The target was a bacterial tyrosine-specific protein phosphatase domain-containing protein.

Target sequence: MNGDKDLSLRWLIPEKIAASHLPSEEDLKEWKRLGINSIVNLLDGWHGKTVAKWERFYGFKVLHVEIEDMSVPTFDELLYIVRWIKSEIEAKRKIIVHCYAGIGRTGTILTAYLLLNGKSLNQALNMAKKIGSLPQSFSQLKMLESLEKMIIEGKVEL

Starting minibinder: PRSIFIKIQIDLLKAILRMPNLSKKKKKAVARFKRIVKEAAEKGDIDEDKFDKQLDEILEKIQSD

Structure prediction before any mutation:
């Protein structure tokens, strides 16, 4: 209905990090045109592996970490992903995070990124909500609550 | 689900066939693979390991001189 609802990219931080649903070939071509260089692909299973191969074929640097729908990464995987994103941004690269729908798994990673960059959980969730990429499951929210607690207690940082 | 991922694979292979400067030999290989994938998908009979191997071979072939 709306003319802008075919857009795949929702920018959490302009020119740095965006969320997307599963990309089409046209999406990959457009992302290259926009100067996007790096992808975090959260799709699990055979489909996730295949999509990652195509993303690399189109010239993207791809971090592929399989997360089942409605589930969470391990805590080590979560930290690795967020540190990878930080490293890419420090290298002046623009990053897309996607799963299938670009909502729950994507939102979990984006919210974790915001927490580890100094936002409160409420602030981070509000920012994720504005771009339509909120965590969707209890396990996703519980992991993010635990992460916030650990950050406040000084047990984890970037 | 599985059918939308297969459609995406087929659409990507179609896009490869439209690339300028792709040799006739490479076009034939990509077209043959696309046909095989489409037929296997219609039968509901995708062998994931075989697909992965064949895709790797096609992508490597396209990227070589």
């Amino acid at each position: 209905m709306n003319g802008d609802k075919d857009l795949s990219l929702r920018w959490l931080i302009p020119e740095k990090i965006a969320a997307s649903h599963l990309p089409s070939e046209e999406d990959l071509k457009e992302w290259k045109r926009l100067g996007i260089n790096s992808i975090v692909n959260l799709l699990d299973g055979w489909h996730g592996k295949t999509v990652a191969k195509w993303e690399r074929f189109y010239g993207f640097k791809v971090l592929h970490v399989e997360i089942e729908d409605m589930s969470v990464p391990t805590f080590d995987e979560l930290l690795y992903i967020v540190r990878w994103i930080k490293s890419e941004i420090e290298a002046k690269r623009k990053i897309i995070v996607h799963c299938y729908a670009g909502i729950g798994r994507t939102g979990t990673i984006l919210t974790a990124y915001l927490l580890l960059n100094g936002k409160s959980l409420n602030q981070a969730l509000n920012m994720a909500k504005k771009i339509g990429s909120l965590p969707q499951s209890f396990s996703q929210l519980k992991m993010l609550e635990s992460l916030e607690k650990m950050i406040i207690e000084g047990k984890v940082e970037l | 689900p599985r059918s939308i991922f297969i459609k995406i694979q087929i659409d990507l292979l179609k896009a490869i066939l439209r690339m300028p400067n792709l040799s006739k030999k490479k076009k034939k290989a990509v077209a043959r693979f696309k046909r095989i994938v489409k037929e296997a998908a219609e039968k509901g009979d995708i062998d994931e390991d075989k697909f992965d191997k064949q895709l790797d071979e096609i992508l490597e072939k396209i990227q070589s001189d």

All structures and binding outcomes described here were computed rather than measured.

The first mutant carried Leu13→Phe, in the binder's first helix, and was predicted to weaken the interaction with the target. Leu13 had packed against the target's Trp54, whereas the mutant could not be docked with confidence. The rigid ring may have been too bulky for the space beside the tryptophan. The starting design remained the running best.

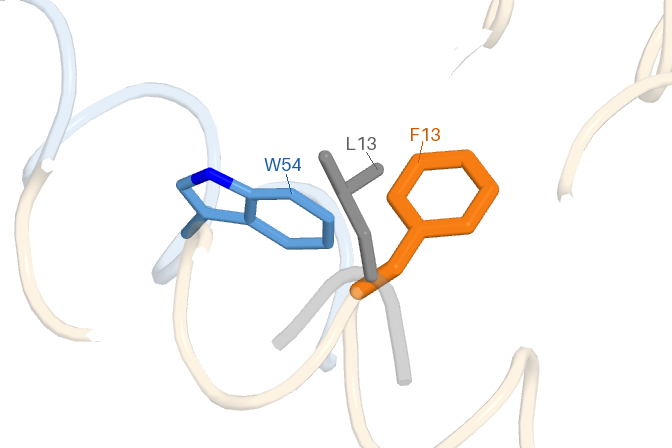
Leu13→Phe, laid onto the earlier pose beside the target's Trp54, with the old side chain in gray, the new one in orange and target residues in blue. These views use one predicted model apiece and draw its polar contacts as dashes; the text goes by what most predictions agree on, which may be fewer bonds.

In the binder's third helix, the Asp52→Phe mutant was impaired in predicted binding. Asp52 had formed a salt bridge and a backbone hydrogen bond with the target's Lys53. No reliable pose emerged with phenylalanine, plausibly because the lysine had lost a charged partner. Asp52 stayed.

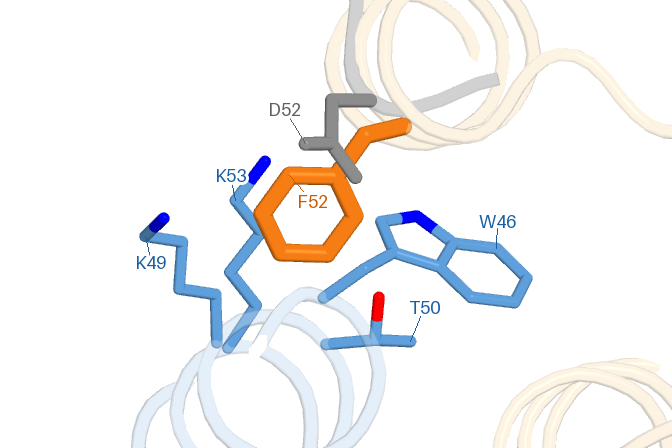
Asp52→Phe, laid onto the earlier pose, with the target's Trp46, Lys49, Thr50 and Lys53.

Gln9→Met, in the first helix, was predicted to enhance affinity greatly over the running best. Gln9 had packed on the target's Thr50 and hydrogen-bonded to Trp54, while methionine only grazed Thr50. The binder shifted, however: its Ile4 reached the target's His47 and its Ile8 reached Thr50 and Val51, as Leu13 and Ile16 left Trp54 and Leu12 left Glu25. The benefit probably came from this new seating more than from methionine's own contacts. The mutant became the running best.

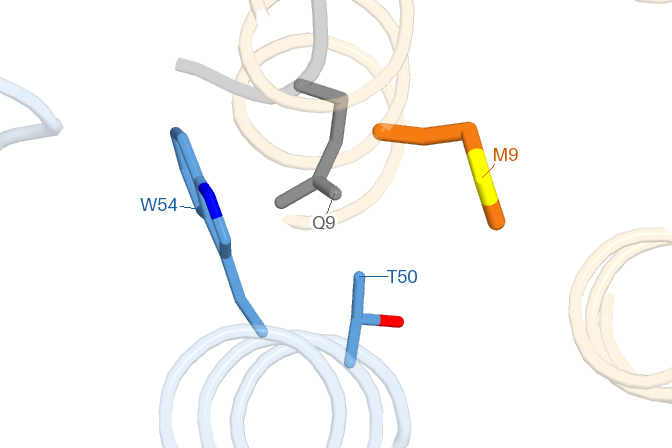
Gln9→Met with the target's Thr50 and Trp54.

Against that design, Ala15→Ser likely won on binding. Farther along the first helix, alanine had scarcely reached the target's Glu25, Trp54 and Tyr58. Serine hydrogen-bonded to Glu25 and Tyr58 and packed against Glu25 and Trp54. A small hydroxyl seemed well suited to these polar neighbours, and the substitution was kept.

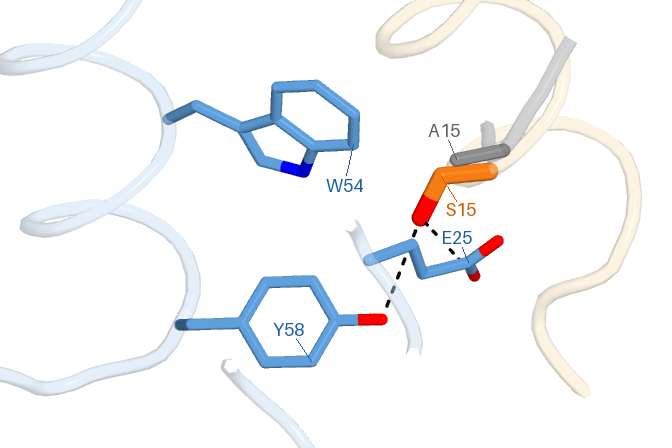
Ala15→Ser with the target's Glu25, Trp54 and Tyr58.

With Ile4→Phe and Phe5→Tyr together, the modelled interface bound far worse. Phe4 retained isoleucine's contacts with the target's His47 and Tyr100 and added Leu22. Tyr5 stayed on Trp46 and His47 but lost Thr50, and the binder's Ile8 came off Trp54. The larger side chains may have disturbed the start of the helix, but neither could be blamed individually. Both were discarded.

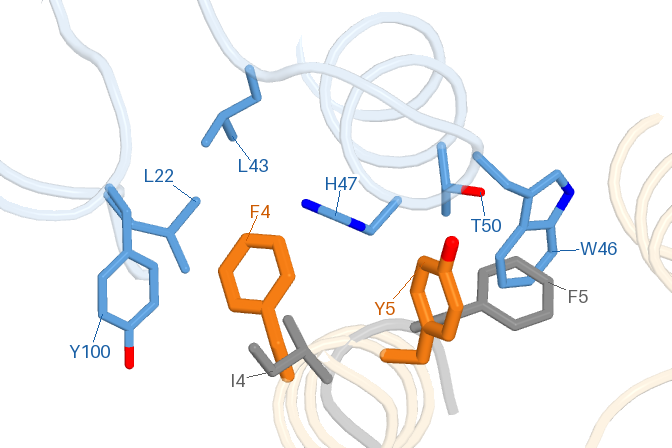
Ile4→Phe and Phe5→Tyr with the target's Leu22, Leu43, Trp46, His47, Thr50 and Tyr100.

Ile62→Val made predicted binding much weaker. Near the end of the third helix, Ile62 had rested on the target's Phe57, and the valine mutant had no dependable pose. Valine is just one carbon smaller, so this contact may have needed isoleucine's full reach. Ile62 was retained.

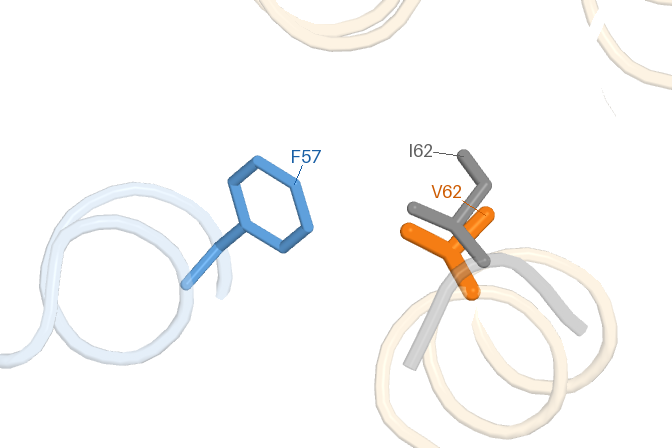
Ile62→Val with the target's Phe57.

The thing to know about Met9→Phe was that it sharply weakened the computed interaction. Methionine had only brushed the target's Thr50, yet its replacement left the binder without a convincing placement. A stiff ring perhaps could not fit where a flexible chain had, so Met9 stayed.

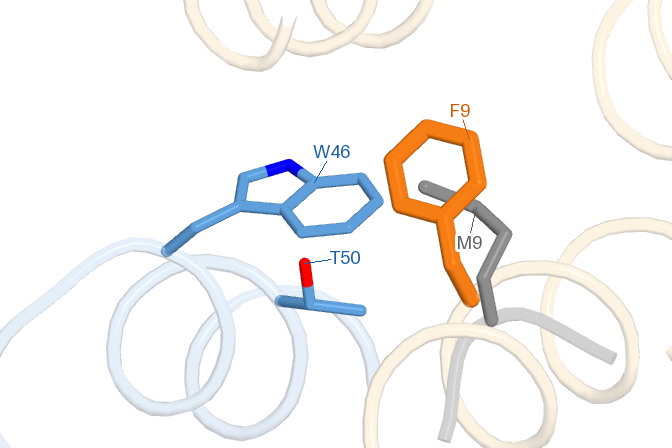
Met9→Phe with the target's Trp46 and Thr50.

The mutant combining Ile4→Asn and Leu12→Gly was severely impaired in predicted binding. Asn4 exchanged packing on the target's His47 and Tyr100 for a hydrogen bond to Tyr100, and Gly12 gave up leucine's packing on Trp54. The binder's Leu13, Ile16 and Leu55 met Trp54, while Asp11 left it and Ile8 lost Thr50 and Val51. Both substitutions removed hydrophobic surface, and glycine tends to destabilize helices, so either could have contributed. Neither was kept.

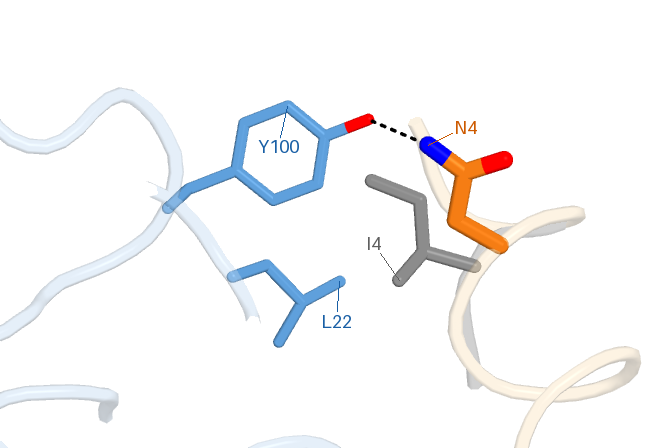
Ile4→Asn, with the old binder laid onto the new pose, beside the target's Leu22 and Tyr100.

Leu12→Phe, compared with the running best, was predicted to enhance affinity. Leucine had packed on the target's Trp54 alone, but phenylalanine spanned Lys53, Trp54 and Phe57. A broad ring among two aromatic side chains and the aliphatic stem of a lysine apparently outweighed the loss of the binder's Gln63 contact with Phe57. This mutant became the running best.

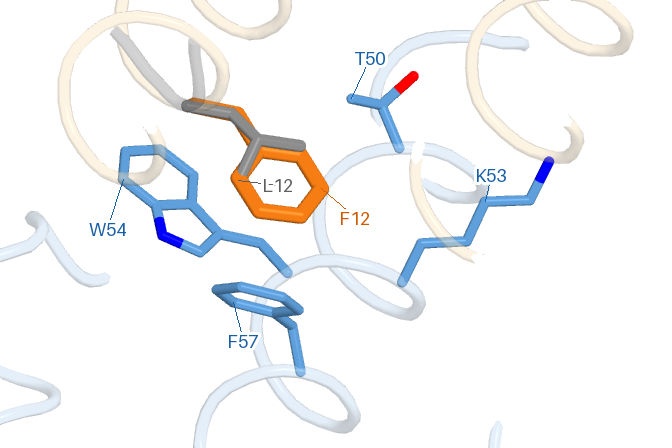
Leu12→Phe with the target's Thr50, Lys53, Trp54 and Phe57.

Asp52→Leu likely lost on binding by a wide margin. Aspartate had packed on the target's Trp46 and paired with Lys53. Leucine packed more widely, on Trp46, Lys49, Thr50 and Lys53, but could form no salt bridge. The pose also moved, taking the binder's Ile4 and Ile8 off His47 and Ser15 off Trp54. As with phenylalanine here, hydrophobic bulk seemed a poor exchange for charge, and Asp52 remained.

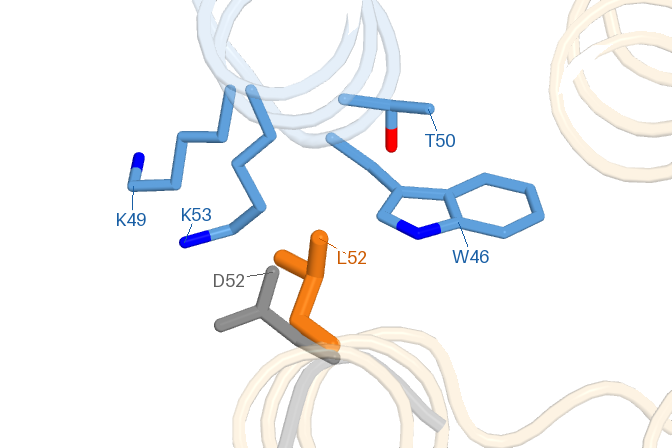
Asp52→Leu with the target's Trp46, Lys49, Thr50 and Lys53.

For the Glu48→Gln mutant, the interface was predicted to bind far worse. Glu48, in the third helix, had packed on the target's Trp46, and with glutamine no trustworthy pose was found. That lone contact did not explain such a large effect from a side chain of similar shape. The substitution was dropped.

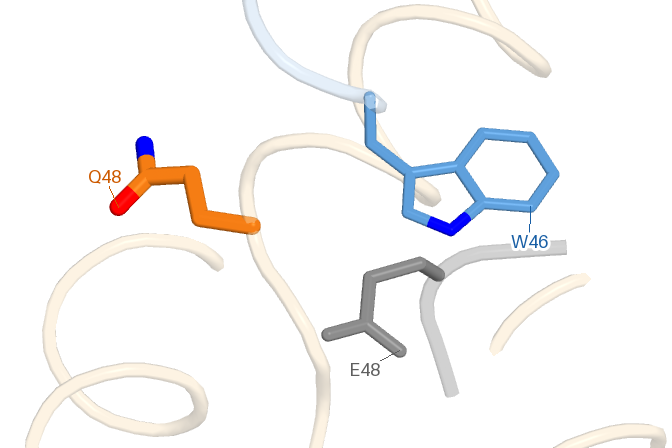
Glu48→Gln, laid onto the earlier pose, with the target's Trp46.

Ile16→Thr made computed binding much weaker. Both side chains touched the target's Phe57 from the first helix, but the binder's Ile8 lost Trp54 in the mutant. The smaller, more polar threonine was presumably a poorer partner for the aromatic ring, and it was not carried forward.

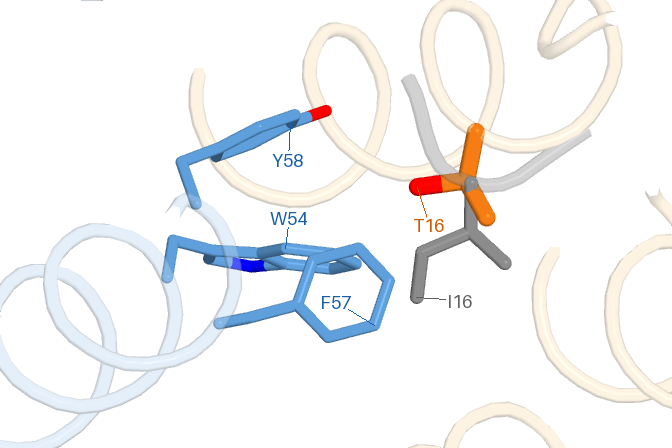
Ile16→Thr with the target's Trp54, Phe57 and Tyr58.

The reversion Met9→Gln greatly weakened the predicted interaction. Where methionine had barely met the target's Thr50, glutamine again packed on it and hydrogen-bonded to Trp54. The binder moved, gaining contacts from Phe5 to Thr50, Ile6 to Trp46 and Phe12 to Glu25, but pulling Ile4 off His47 and Tyr100 and Ile8 off Leu22. This supported the inference that the hydrogen bond went with a less favorable seating. Met9 was retained.

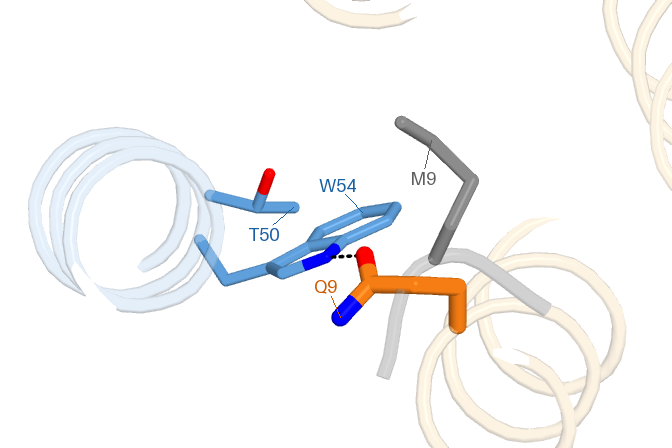
Met9→Gln with the target's Thr50 and Trp54.

In predicted binding, the Ser15→Asn mutant was heavily impaired. Asparagine kept serine's hydrogen bond and packing with the target's Glu25 but lost Tyr58 and Trp54. The binder's Asp11 also left Trp54, although Asp52 gained a backbone hydrogen bond to Lys53 and Gln63 regained Phe57. The site seemed to call for a compact polar group, and Ser15 stayed.

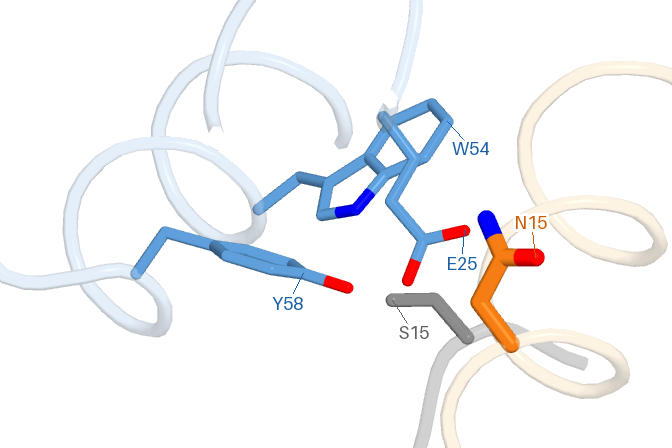
Ser15→Asn with the target's Glu25, Trp54 and Tyr58.

Ile4→Leu together with Ile16→Leu was predicted to enhance affinity relative to the running best. Like the isoleucines, Leu4 packed on the target's His47 and Tyr100, and Leu16 on Phe57. The binder's Gln63 also returned to Phe57. Leucine favors helices more than isoleucine does and may have fitted better, but the contacts changed little and neither substitution could be credited alone. The double mutant became the running best.

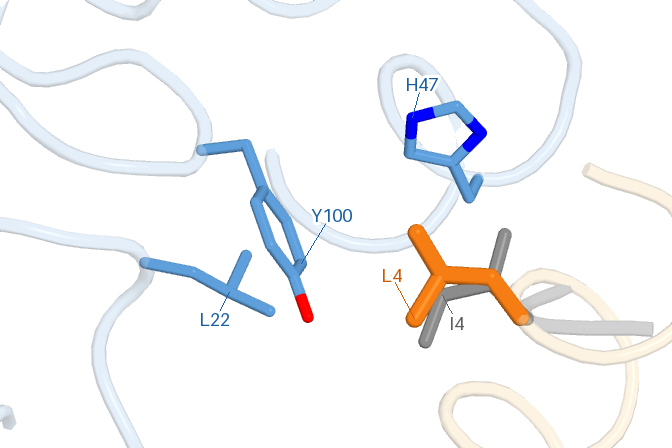
Ile4→Leu with the target's Leu22, His47 and Tyr100.

Against it, Glu48→Pro with Asp49→Glu likely tied on binding. Both positions packed on the target's Trp46 before and after, while the binder's Ser15 lost its hydrogen bond to Glu25. Proline is often tolerated near the start of a helix, and glutamate preserved aspartate's charge, which may explain the mild response. The running best was unchanged.

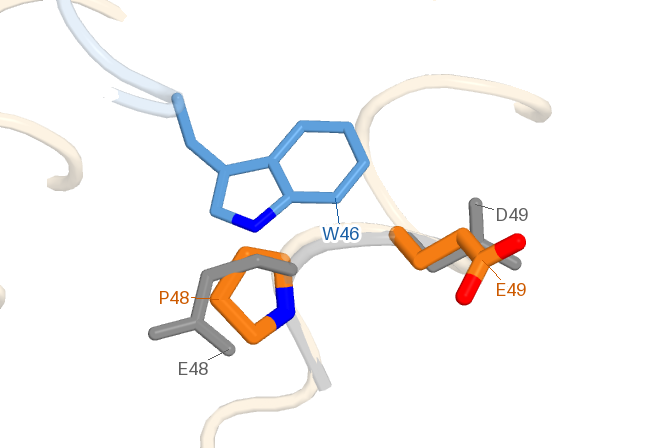
Glu48→Pro and Asp49→Glu with the target's Trp46.

With Glu48→Pro alone, the modelled interface bound about the same as the running best. Proline took over glutamate's packing on the target's Trp46, and the binder's Ser15 switched its hydrogen bond from Glu25 to Trp54. This suggested that Asp49→Glu had mattered little. Position 48 apparently did not require a negative charge either, leaving the glutamine result unexplained. Proline was not adopted.

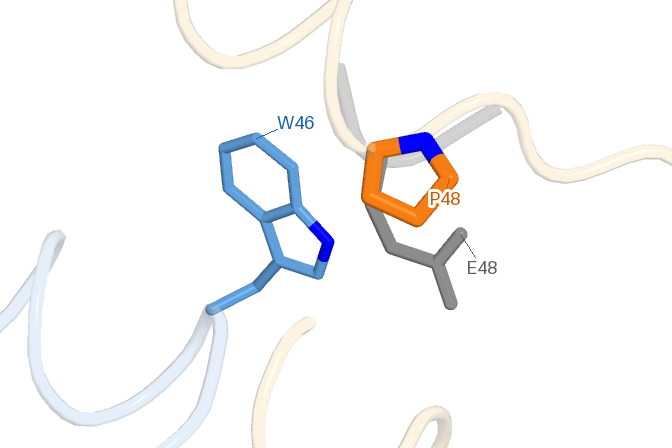
Glu48→Pro with the target's Trp46.

The best design overall carried Ile4→Leu, Gln9→Met, Leu12→Phe, Ala15→Ser and Ile16→Leu. It had a confidently modelled interface and was predicted to bind far better than the starting design.

Final sequence: PRSLFIKIMIDFLKSLLRMPNLSKKKKKAVARFKRIVKEAAEKGDIDEDKFDKQLDEILEKIQSD

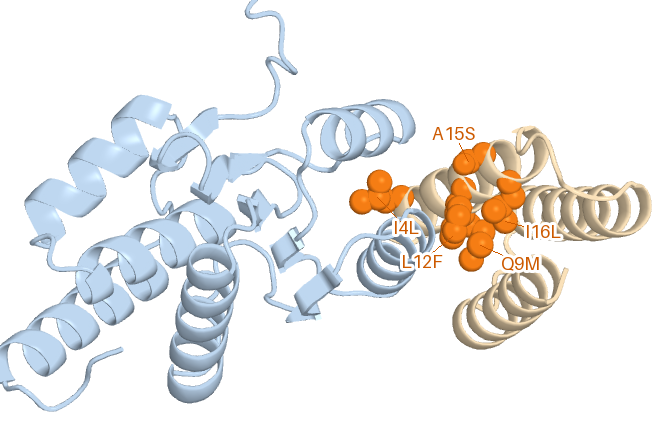
The whole final complex, with the target in pale blue, the binder in pale orange and side chains that differ from the start as orange spheres.

For this target, the predictions favored a first helix with hydrophobic side chains laid along a largely aromatic surface. The binder's Leu4 covered the target's His47 and Tyr100, Phe5 covered Trp46 and His47, and Ile8 bridged Leu22, His47, Thr50, Val51 and Trp54. Position 12 did best with an aromatic ring across Lys53, Trp54 and Phe57, and position 9 with a flexible methionine that seemed to permit this seating. The target's Phe57 gathered the binder's Leu16, Met19, Leu59, Ile62 and Gln63, with sizeable aliphatic side chains preferred at 16 and 62.

Polar residues completed the interface: a small serine at binder position 15 and Arg18 faced the target's Glu25, while Asp52 and Asp56 paired with Lys53. The predictions argued against phenylalanine at 9 or 13, glutamine at 9 or 48, asparagine at 15, hydrophobic replacements for Asp52, and smaller side chains against Phe57. An extra hydrogen bond or wider packing at one position was not favored when the rest of the binder shifted out of place.